# A nanobody against an actinomycete response regulator

The target was a two-component system response regulator from Actinomycetes, possibly just one domain of it. Its site was a largely hydrophobic helical face beside a strand and an arginine-bearing loop.

Target sequence: MIRVLLADDEAMIRAGVAAILSADDDIEVVSEAGDGREAVEQARRTRPDVALVDIRMPRLGGLAAVEEIRGLLPGTGVIMLTTLRRGRLHRARPRR

Starting nanobody (VHH): EVQLVESGGGLVQAGGSLRLSCVASGITLSDSLNAWYRQPPGNERDWVATIFGDLTAYADSVKGRFTVSRDNAKNTLYLQMNSLEPEDTATYYCWDFADQIWGQGTLVTVSS

Co-folded model of the target and the binder:
Amino acid sequence: MIRVLLADDEAMIRAGVAAILSADDDIEVVSEAGDGREAVEQARRTRPDVALVDIRMPRLGGLAAVEEIRGLLPGTGVIMLTTLRRGRLHRARPRR
Amino acid sequence: EVQLVESGGGLVQAGGSLRLSCVASGITLSDSLNAWYRQPPGNERDWVATIFGDLTAYADSVKGRFTVSRDNAKNTLYLQMNSLEPEDTATYYCWDFADQIWGQGTLVTVSS
């Protein structure tokens, strides 16, 4: 089970992504965020395997959120939403 | 030039069917996450359906009535809409997540 944080500031876009991710039995969306600050907070709280982040978010922007999450959670894979392709979430899971 | 162009909208009676098309140019849809959204008159744009490889997902309001599909040879996204209801009246947009672009929209009007 790949645990995913989904961060995108547009609720309608986030709904579509969350729905399609949940259609994959190996994926669970464990938290969602509407801005970069919330993304960092949810990442700390839920410690996902992958953070899927839109760089165009307001407030703490997507790039800044990515940098913070990578610093706080080196075991979490971070993927920009614009680069998402079928199967990438499975490959992005960090190995130990 | 990257473009998405929707077509197939029109006036249809309740219970009828329409097939919408979204032709992409400048990008390849087959590896991308693509979706249909709709904007009813005077309302916000709502998610309708998403396709991602062999996976599809639908909003509850359209499940069992709408089908999203893709023709890779034509680089075209489709939305088959059956059993149309007046509340399906909206401008329908396709969306490509990789390039973060919308099409121009195609109007669907469902009369009672």

Numbering is sequential along each chain and follows no antibody scheme. All structures were modelled, and every binding outcome was predicted from them rather than measured.

Initially, the binder's framework residues Tyr37, Arg45, Trp47 and Trp102 covered the target helix from Met12 to Ala19. CDR1 and CDR2 gathered around target Ile20 and the loop, while CDR3 lay against target Ile13. Each variant was made from, and compared with, the baseline: the best design up to that point.

## The binder's loops along the target helix

Mutating Asp31 to Tyr in CDR1 and Phe52 to Lys in CDR2 greatly reduced predicted binding. The backbone of Asp31 had hydrogen-bonded to target Arg85, and Phe52 had rested against target Ile20, Leu84, Arg85 and Arg86. Lysine may have been unwelcome beside the arginines, but the variant had no reliable pose and the mutations were not separated.

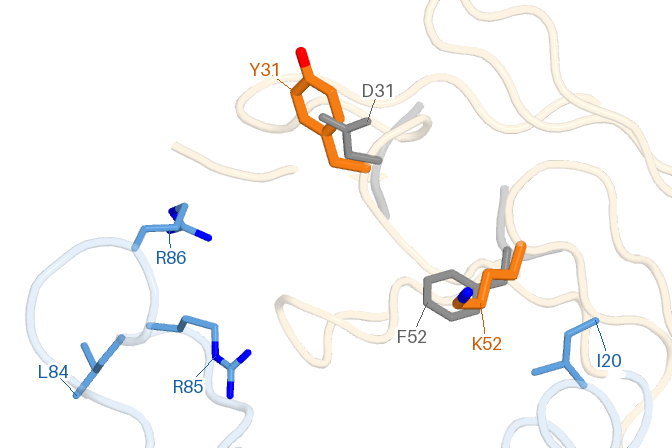
Phe52 to Lys and Asp31 to Tyr, with old side chains gray, new ones orange, and target Ile20, Leu84, Arg85 and Arg86 blue. The close-ups each come from a single predicted structure, whose polar contacts are dashed; the text counts only contacts that most of the models share.

Leu55 to Glu, in CDR2, reduced predicted binding. The leucine had touched target Ile20, Ala23, Asp24 and Arg86. The new complex was uncertain, though a carboxylate would plausibly sit poorly between hydrophobic Ile20 and acidic Asp24.

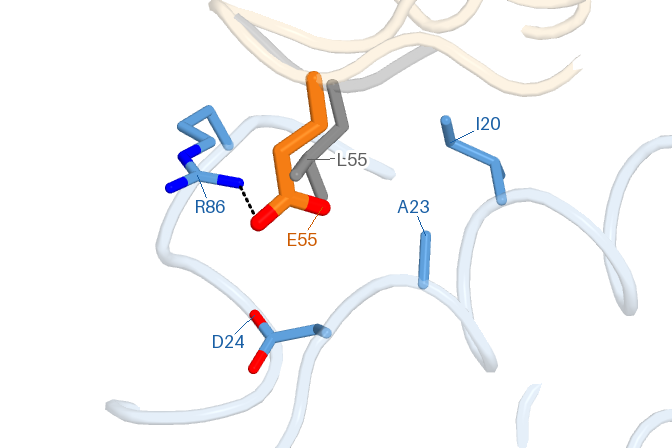
Leu55 to Glu beside target Ile20, Ala23, Asp24 and Arg86.

With Leu33 to His in CDR1, predicted binding was sharply reduced. Leucine had packed against target Ile20, and the variant could not be placed confidently. A polar ring probably suited this nonpolar surface badly.

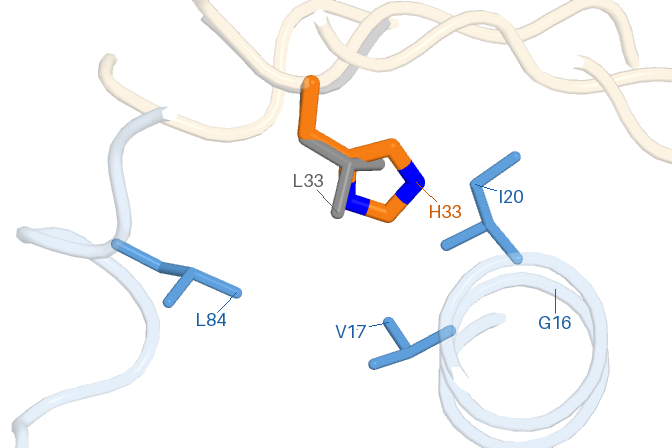
Leu33 to His near target Gly16, Val17, Ile20 and Leu84.

Trp95 to Val, in CDR3, reduced predicted binding. The indole had covered target Ile13, which valine may have been too short to reach, although no dependable pose emerged to show it.

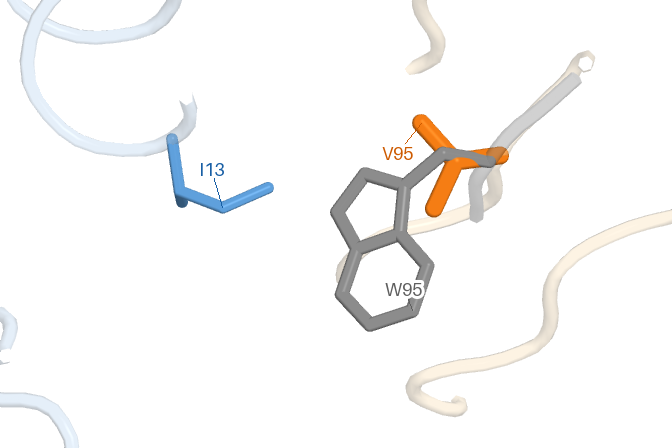
Trp95 to Val beside target Ile13.

Leu33 to Met improved predicted binding and entered the baseline. Methionine kept the contact with target Ile20 and added Val17, suggesting that a longer, flexible nonpolar chain fitted the helix better. Elsewhere, binder Gln100 gained target Arg56, while binder Phe97 lost target Leu81.

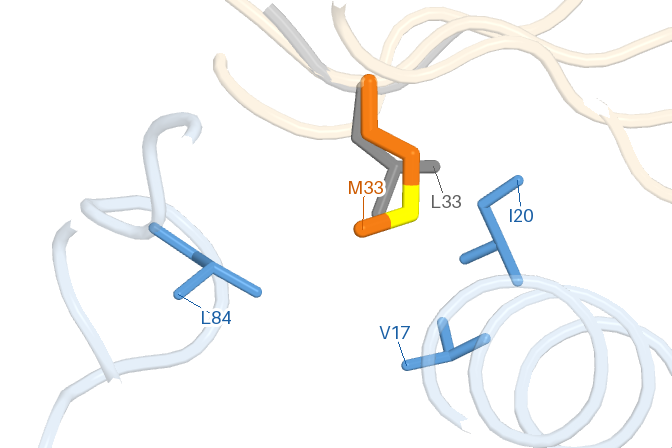
Leu33 to Met with target Val17, Ile20 and Leu84.

## CDR2 and CDR3 at the target's strand and loops

Pairing Phe52 to Gln with Gln100 to Pro in CDR3 reduced predicted binding. Gln52 kept target Ile20 but let go of Leu84, Arg85 and Arg86. Pro100 still touched target Arg56, but lost the hydrogen bond to it and the contact with Thr82. Binder Leu55 also lost target Arg86. These losses apparently outweighed a new contact from binder Met33 to target Leu84 and a hydrogen bond from binder Thr50 to the target's Gly16 backbone.

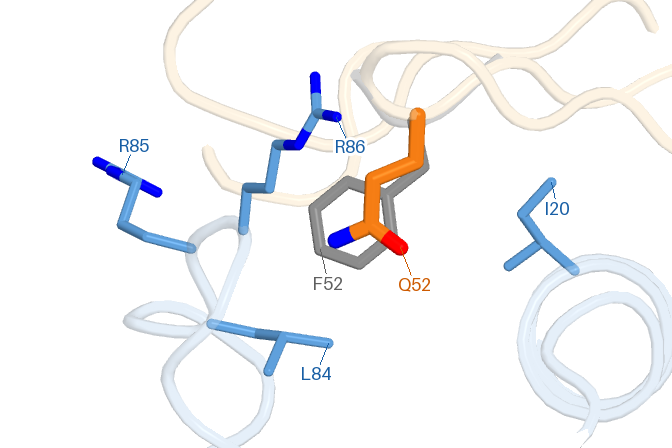
Phe52 to Gln with target Ile20, Leu84, Arg85 and Arg86.

After Phe97 to Leu in CDR3, predicted binding was greatly improved, and the mutation was kept. Phenylalanine had leaned on target Ile13 and Val17, whereas leucine met Leu81 on the target's strand. The smaller side chain may have fitted more easily, but the contacts alone did not explain so large a gain.

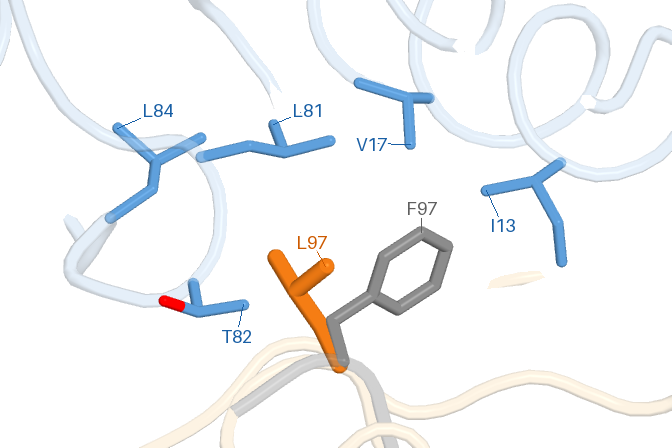
Phe97 to Leu among target Ile13, Val17, Leu81, Thr82 and Leu84.

Phe52 to Met together with Gln100 to Trp improved predicted binding, and both were carried forward. Methionine preserved the phenylalanine's contacts. Tryptophan gave up the hydrogen bond to target Arg56 but stayed against it and Thr82, and extended to the target's Ile13, Asp54 and Leu81. Binder Leu97 added target Thr82 and Leu84, and binder Trp47 added target Ala15. Broader packing was a likely cause, though neither mutation was tested alone.

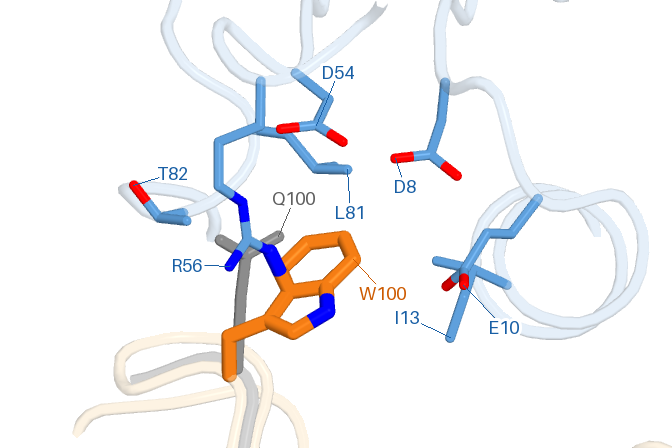
Gln100 to Trp with target Ile13, Asp54, Arg56, Leu81 and Thr82.

Combining Thr50 to Ile in CDR2 with Trp100 to Leu strongly reduced predicted binding. Thr50 had touched target Ile20, and Trp100 had bridged helix and strand. Without a trustworthy pose, crowding at position 50 and lost coverage at 100 both remained possible explanations.

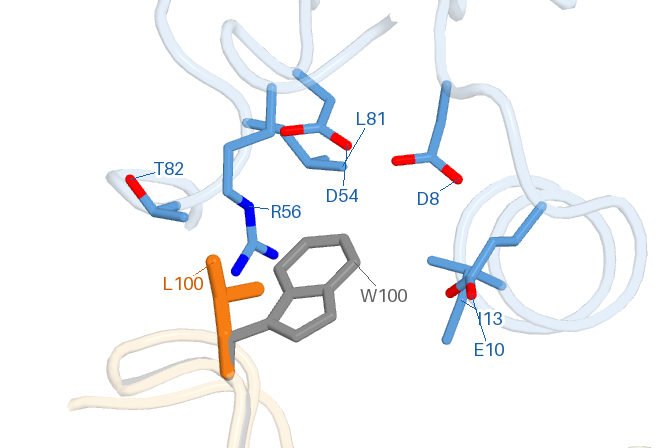
Trp100 to Leu, laid onto the earlier design's pose, near target Ile13, Asp54, Arg56, Leu81 and Thr82.

Met52 to Glu left predicted binding much reduced. Glutamate formed a salt bridge with target Arg86 but abandoned Ile20, Leu84 and Arg85. The charge pair was apparently a poor exchange for nonpolar packing across helix and loop.

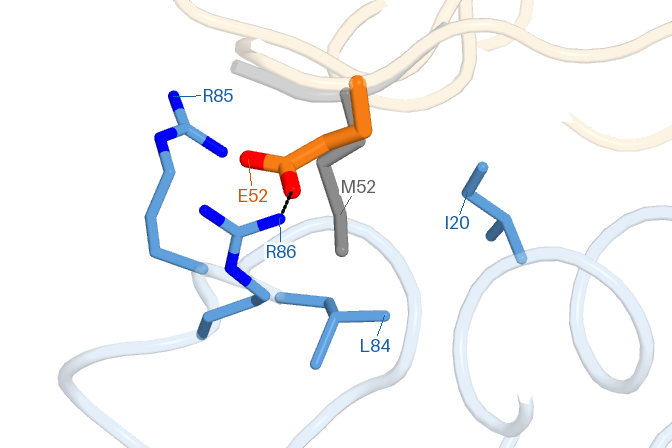
Met52 to Glu with target Ile20, Leu84, Arg85 and Arg86.

## Around target Ile20 and the arginine loop

Ser32 to Ala in CDR1, with Asp54 to Val in CDR2, reduced predicted binding. Position 32 went from grazing target Leu84 to resting on Arg85, while binder position 54 lost its salt bridge to target Arg86. Binder Met33 traded target Ile20 for Gly16, and binder Leu55 lost target Ala23. Any of these losses could have contributed.

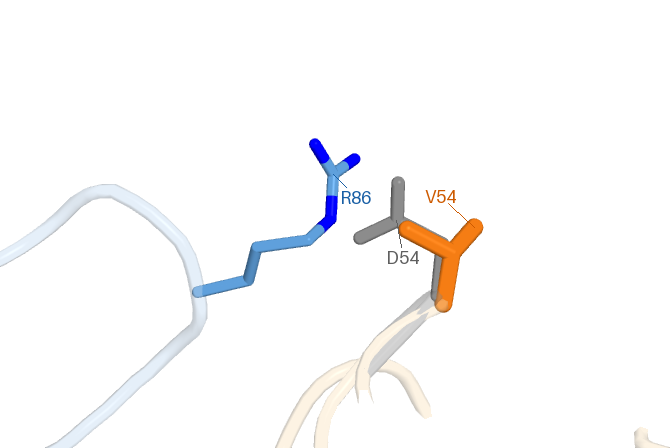
Binder Asp54 to Val beside target Arg86.

Changing Ala57 to Asp in CDR2 greatly reduced predicted binding. Alanine had sat against target Ala19 and Ile20, and aspartate retained only Ala19. Binder Met33, Trp47 and Leu55 lost target Ile20, Ala15 and Ala23, respectively, as though the larger, charged group had disturbed the fit along the helix.

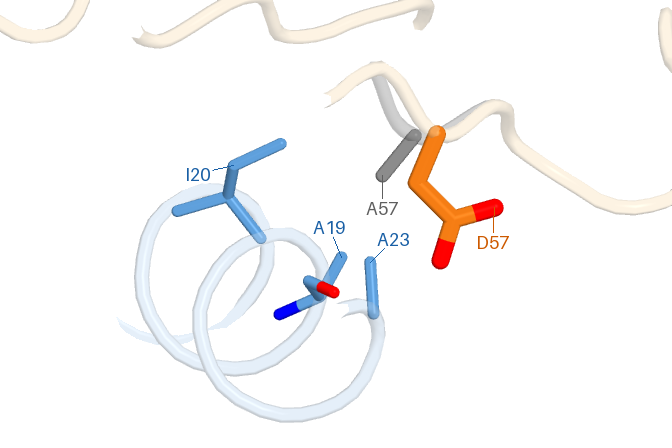
Ala57 to Asp facing target Ala19, Ile20 and Ala23.

For Leu55 to Ile plus Ala57 to Ser, predicted binding was sharply reduced. Serine kept alanine's contacts, but isoleucine held only target Ile20 and Arg86, losing Ala23 and Asp24. Binder Met33 also came off target Ile20, and binder Met52 off target Arg86. Altered branching at 55 or added polarity at 57 may have been responsible.

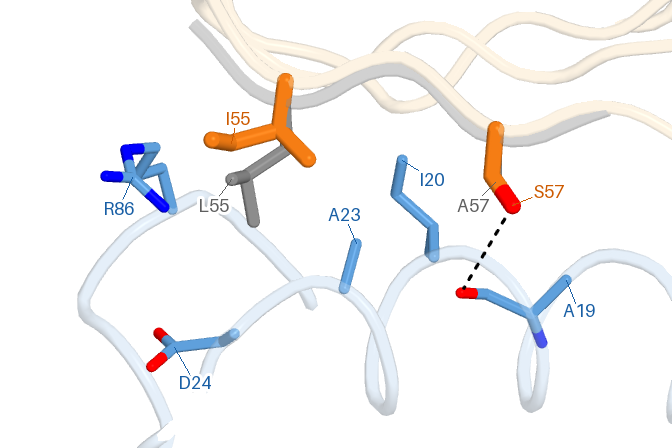
Leu55 to Ile and Ala57 to Ser with target Ala19, Ile20, Ala23, Asp24 and Arg86.

A variant carrying Leu55 to Val and Leu97 to Ala showed reduced predicted binding. Valine no longer reached target Ala23 or Asp24. Alanine only brushed target Thr82, where leucine had covered Leu81, Thr82 and Leu84. Binder Met33 shifted from target Ile20 to Leu84. The shorter side chains probably left space unfilled.

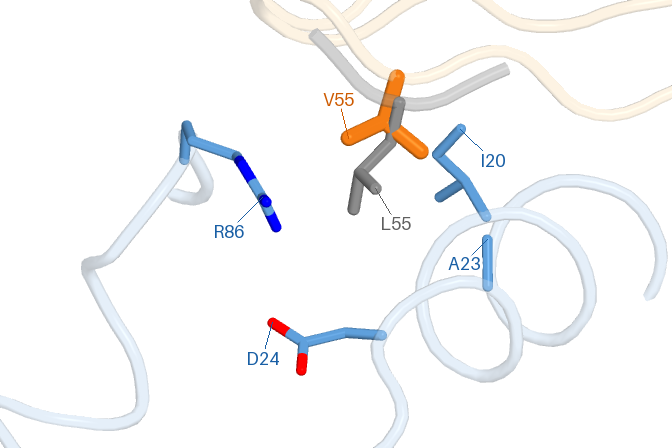
Leu55 to Val with target Ile20, Ala23, Asp24 and Arg86.

On its own, binder Asp54 to Ser reduced predicted binding. The salt bridge with target Arg86 gave way to a marginal contact while the rest of the interface held, suggesting that the charge pair itself was useful.

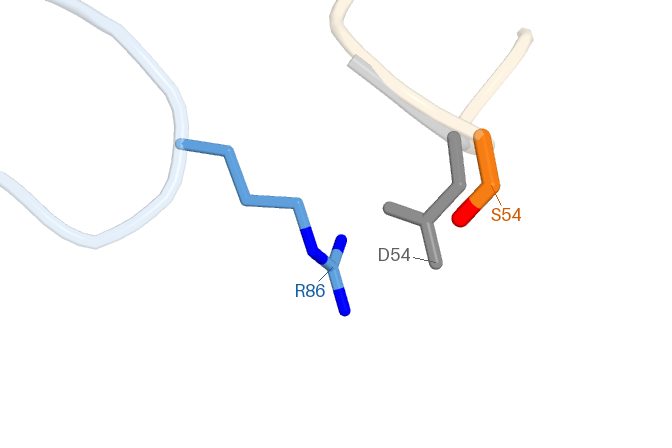
Binder Asp54 to Ser beside target Arg86.

Asp31 to Trp left predicted binding essentially unchanged, and the baseline kept aspartate. By this stage Asp31 only skimmed target Arg85, and tryptophan did the same, consistent with a peripheral position.

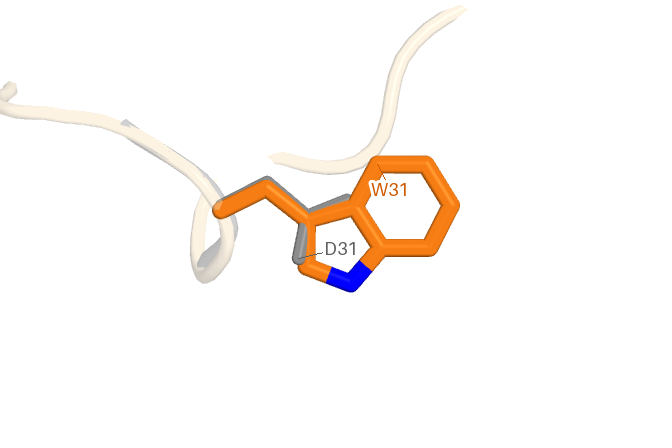
Asp31 to Trp, with no target residue close enough to be drawn.

When Ser32 to Pro accompanied Thr50 to Gly, predicted binding was greatly reduced. Proline replaced serine's faint touch on target Leu84 with packing against Arg85, but glycine scarcely reached target Ile20, threonine's former partner. Binder Trp47, Met52 and Leu97 lost target Ala15, Arg85 and Thr82, respectively. Proline restricts a backbone and glycine loosens it, so either might have distorted the binding surface.

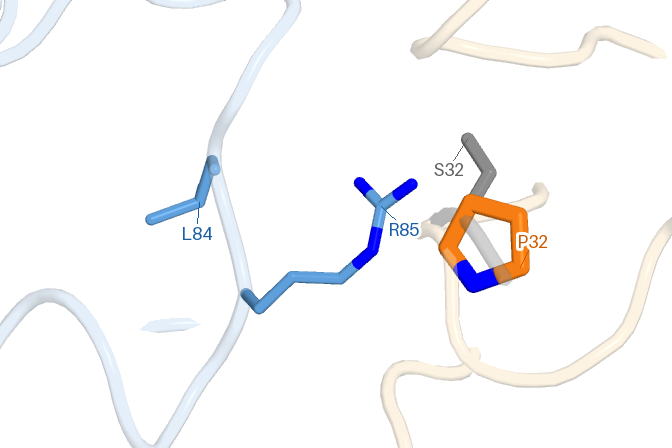
Ser32 to Pro near target Leu84 and Arg85.

Thr50 to Ala, with Asp99 to Phe in CDR3, improved predicted binding, and both joined the baseline. Alanine touched target Ile20 as threonine had, and binder Met33 gained target Gly16. Position 99 made no lasting target contact before or after, so the contacts left it unclear which mutation helped.

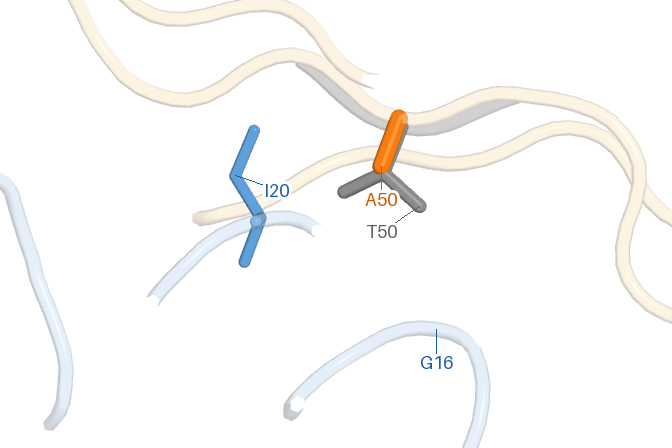
Thr50 to Ala facing target Gly16 and Ile20.

Ile51 to Pro and Leu55 to Ile, both in CDR2, strongly reduced predicted binding. Ile51 had hardly met target Ile20, whereas Leu55 had spanned target Ile20, Ala23, Asp24 and Arg86. No reliable pose was obtained. Proline may have disrupted the backbone, and isoleucine may have fitted less well than leucine.

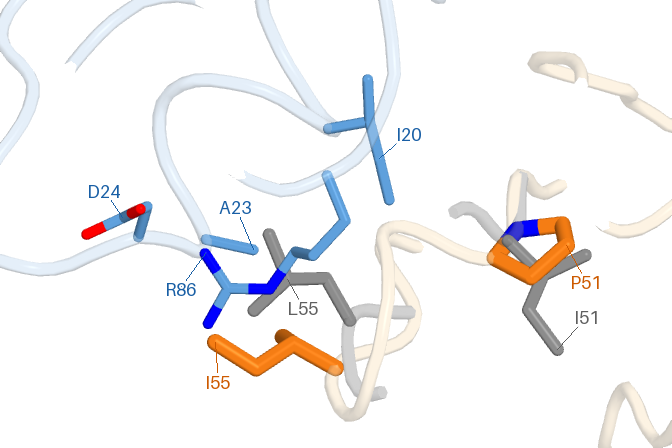
Leu55 to Ile and Ile51 to Pro, laid onto the earlier design's pose, with target Ile20, Ala23, Asp24 and Arg86.

## The whole interface

The best design carried Leu33 to Met, Thr50 to Ala, Phe52 to Met, Phe97 to Leu, Asp99 to Phe and Gln100 to Trp. Its predicted binding was greatly improved over the start, and its interface was modelled with confidence.

Final sequence: EVQLVESGGGLVQAGGSLRLSCVASGITLSDSMNAWYRQPPGNERDWVAAIMGDLTAYADSVKGRFTVSRDNAKNTLYLQMNSLEPEDTATYYCWDLAFWIWGQGTLVTVSS

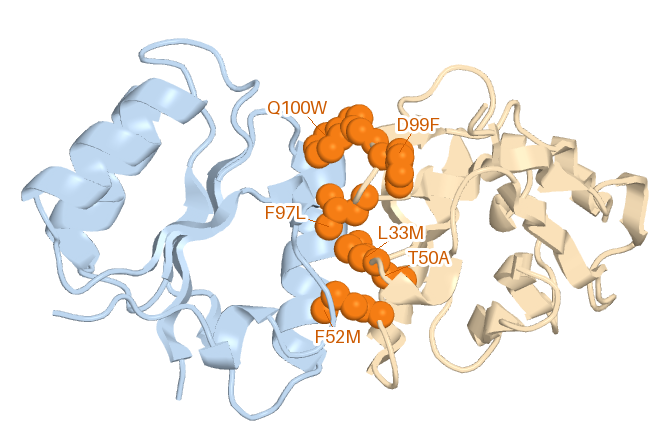
The final complex, with the target pale blue, the binder pale orange and side chains that differ from the start as orange spheres.

The predictions favored close nonpolar packing around target Ile20, supplied by binder Met33, Met52 and Leu55, with small alanines at 50 and 57. Over the target's strand they favored leucine at binder position 97 and, on evidence from paired mutations only, tryptophan at 100. Binder Trp95 covered target Ile13, and the framework residues Tyr37, Arg45, Trp47 and Trp102, never varied, lined the helix.

Charge was favored at binder Asp54, opposite target Arg86. The changes to avoid were removing that charge, placing polar or charged side chains at binder positions 33, 52, 55 or 57, and shrinking Trp95. Variants with proline, glycine at 50, isoleucine or valine at 55, or alanine at 97 also had reduced predicted binding, though each carried a second mutation.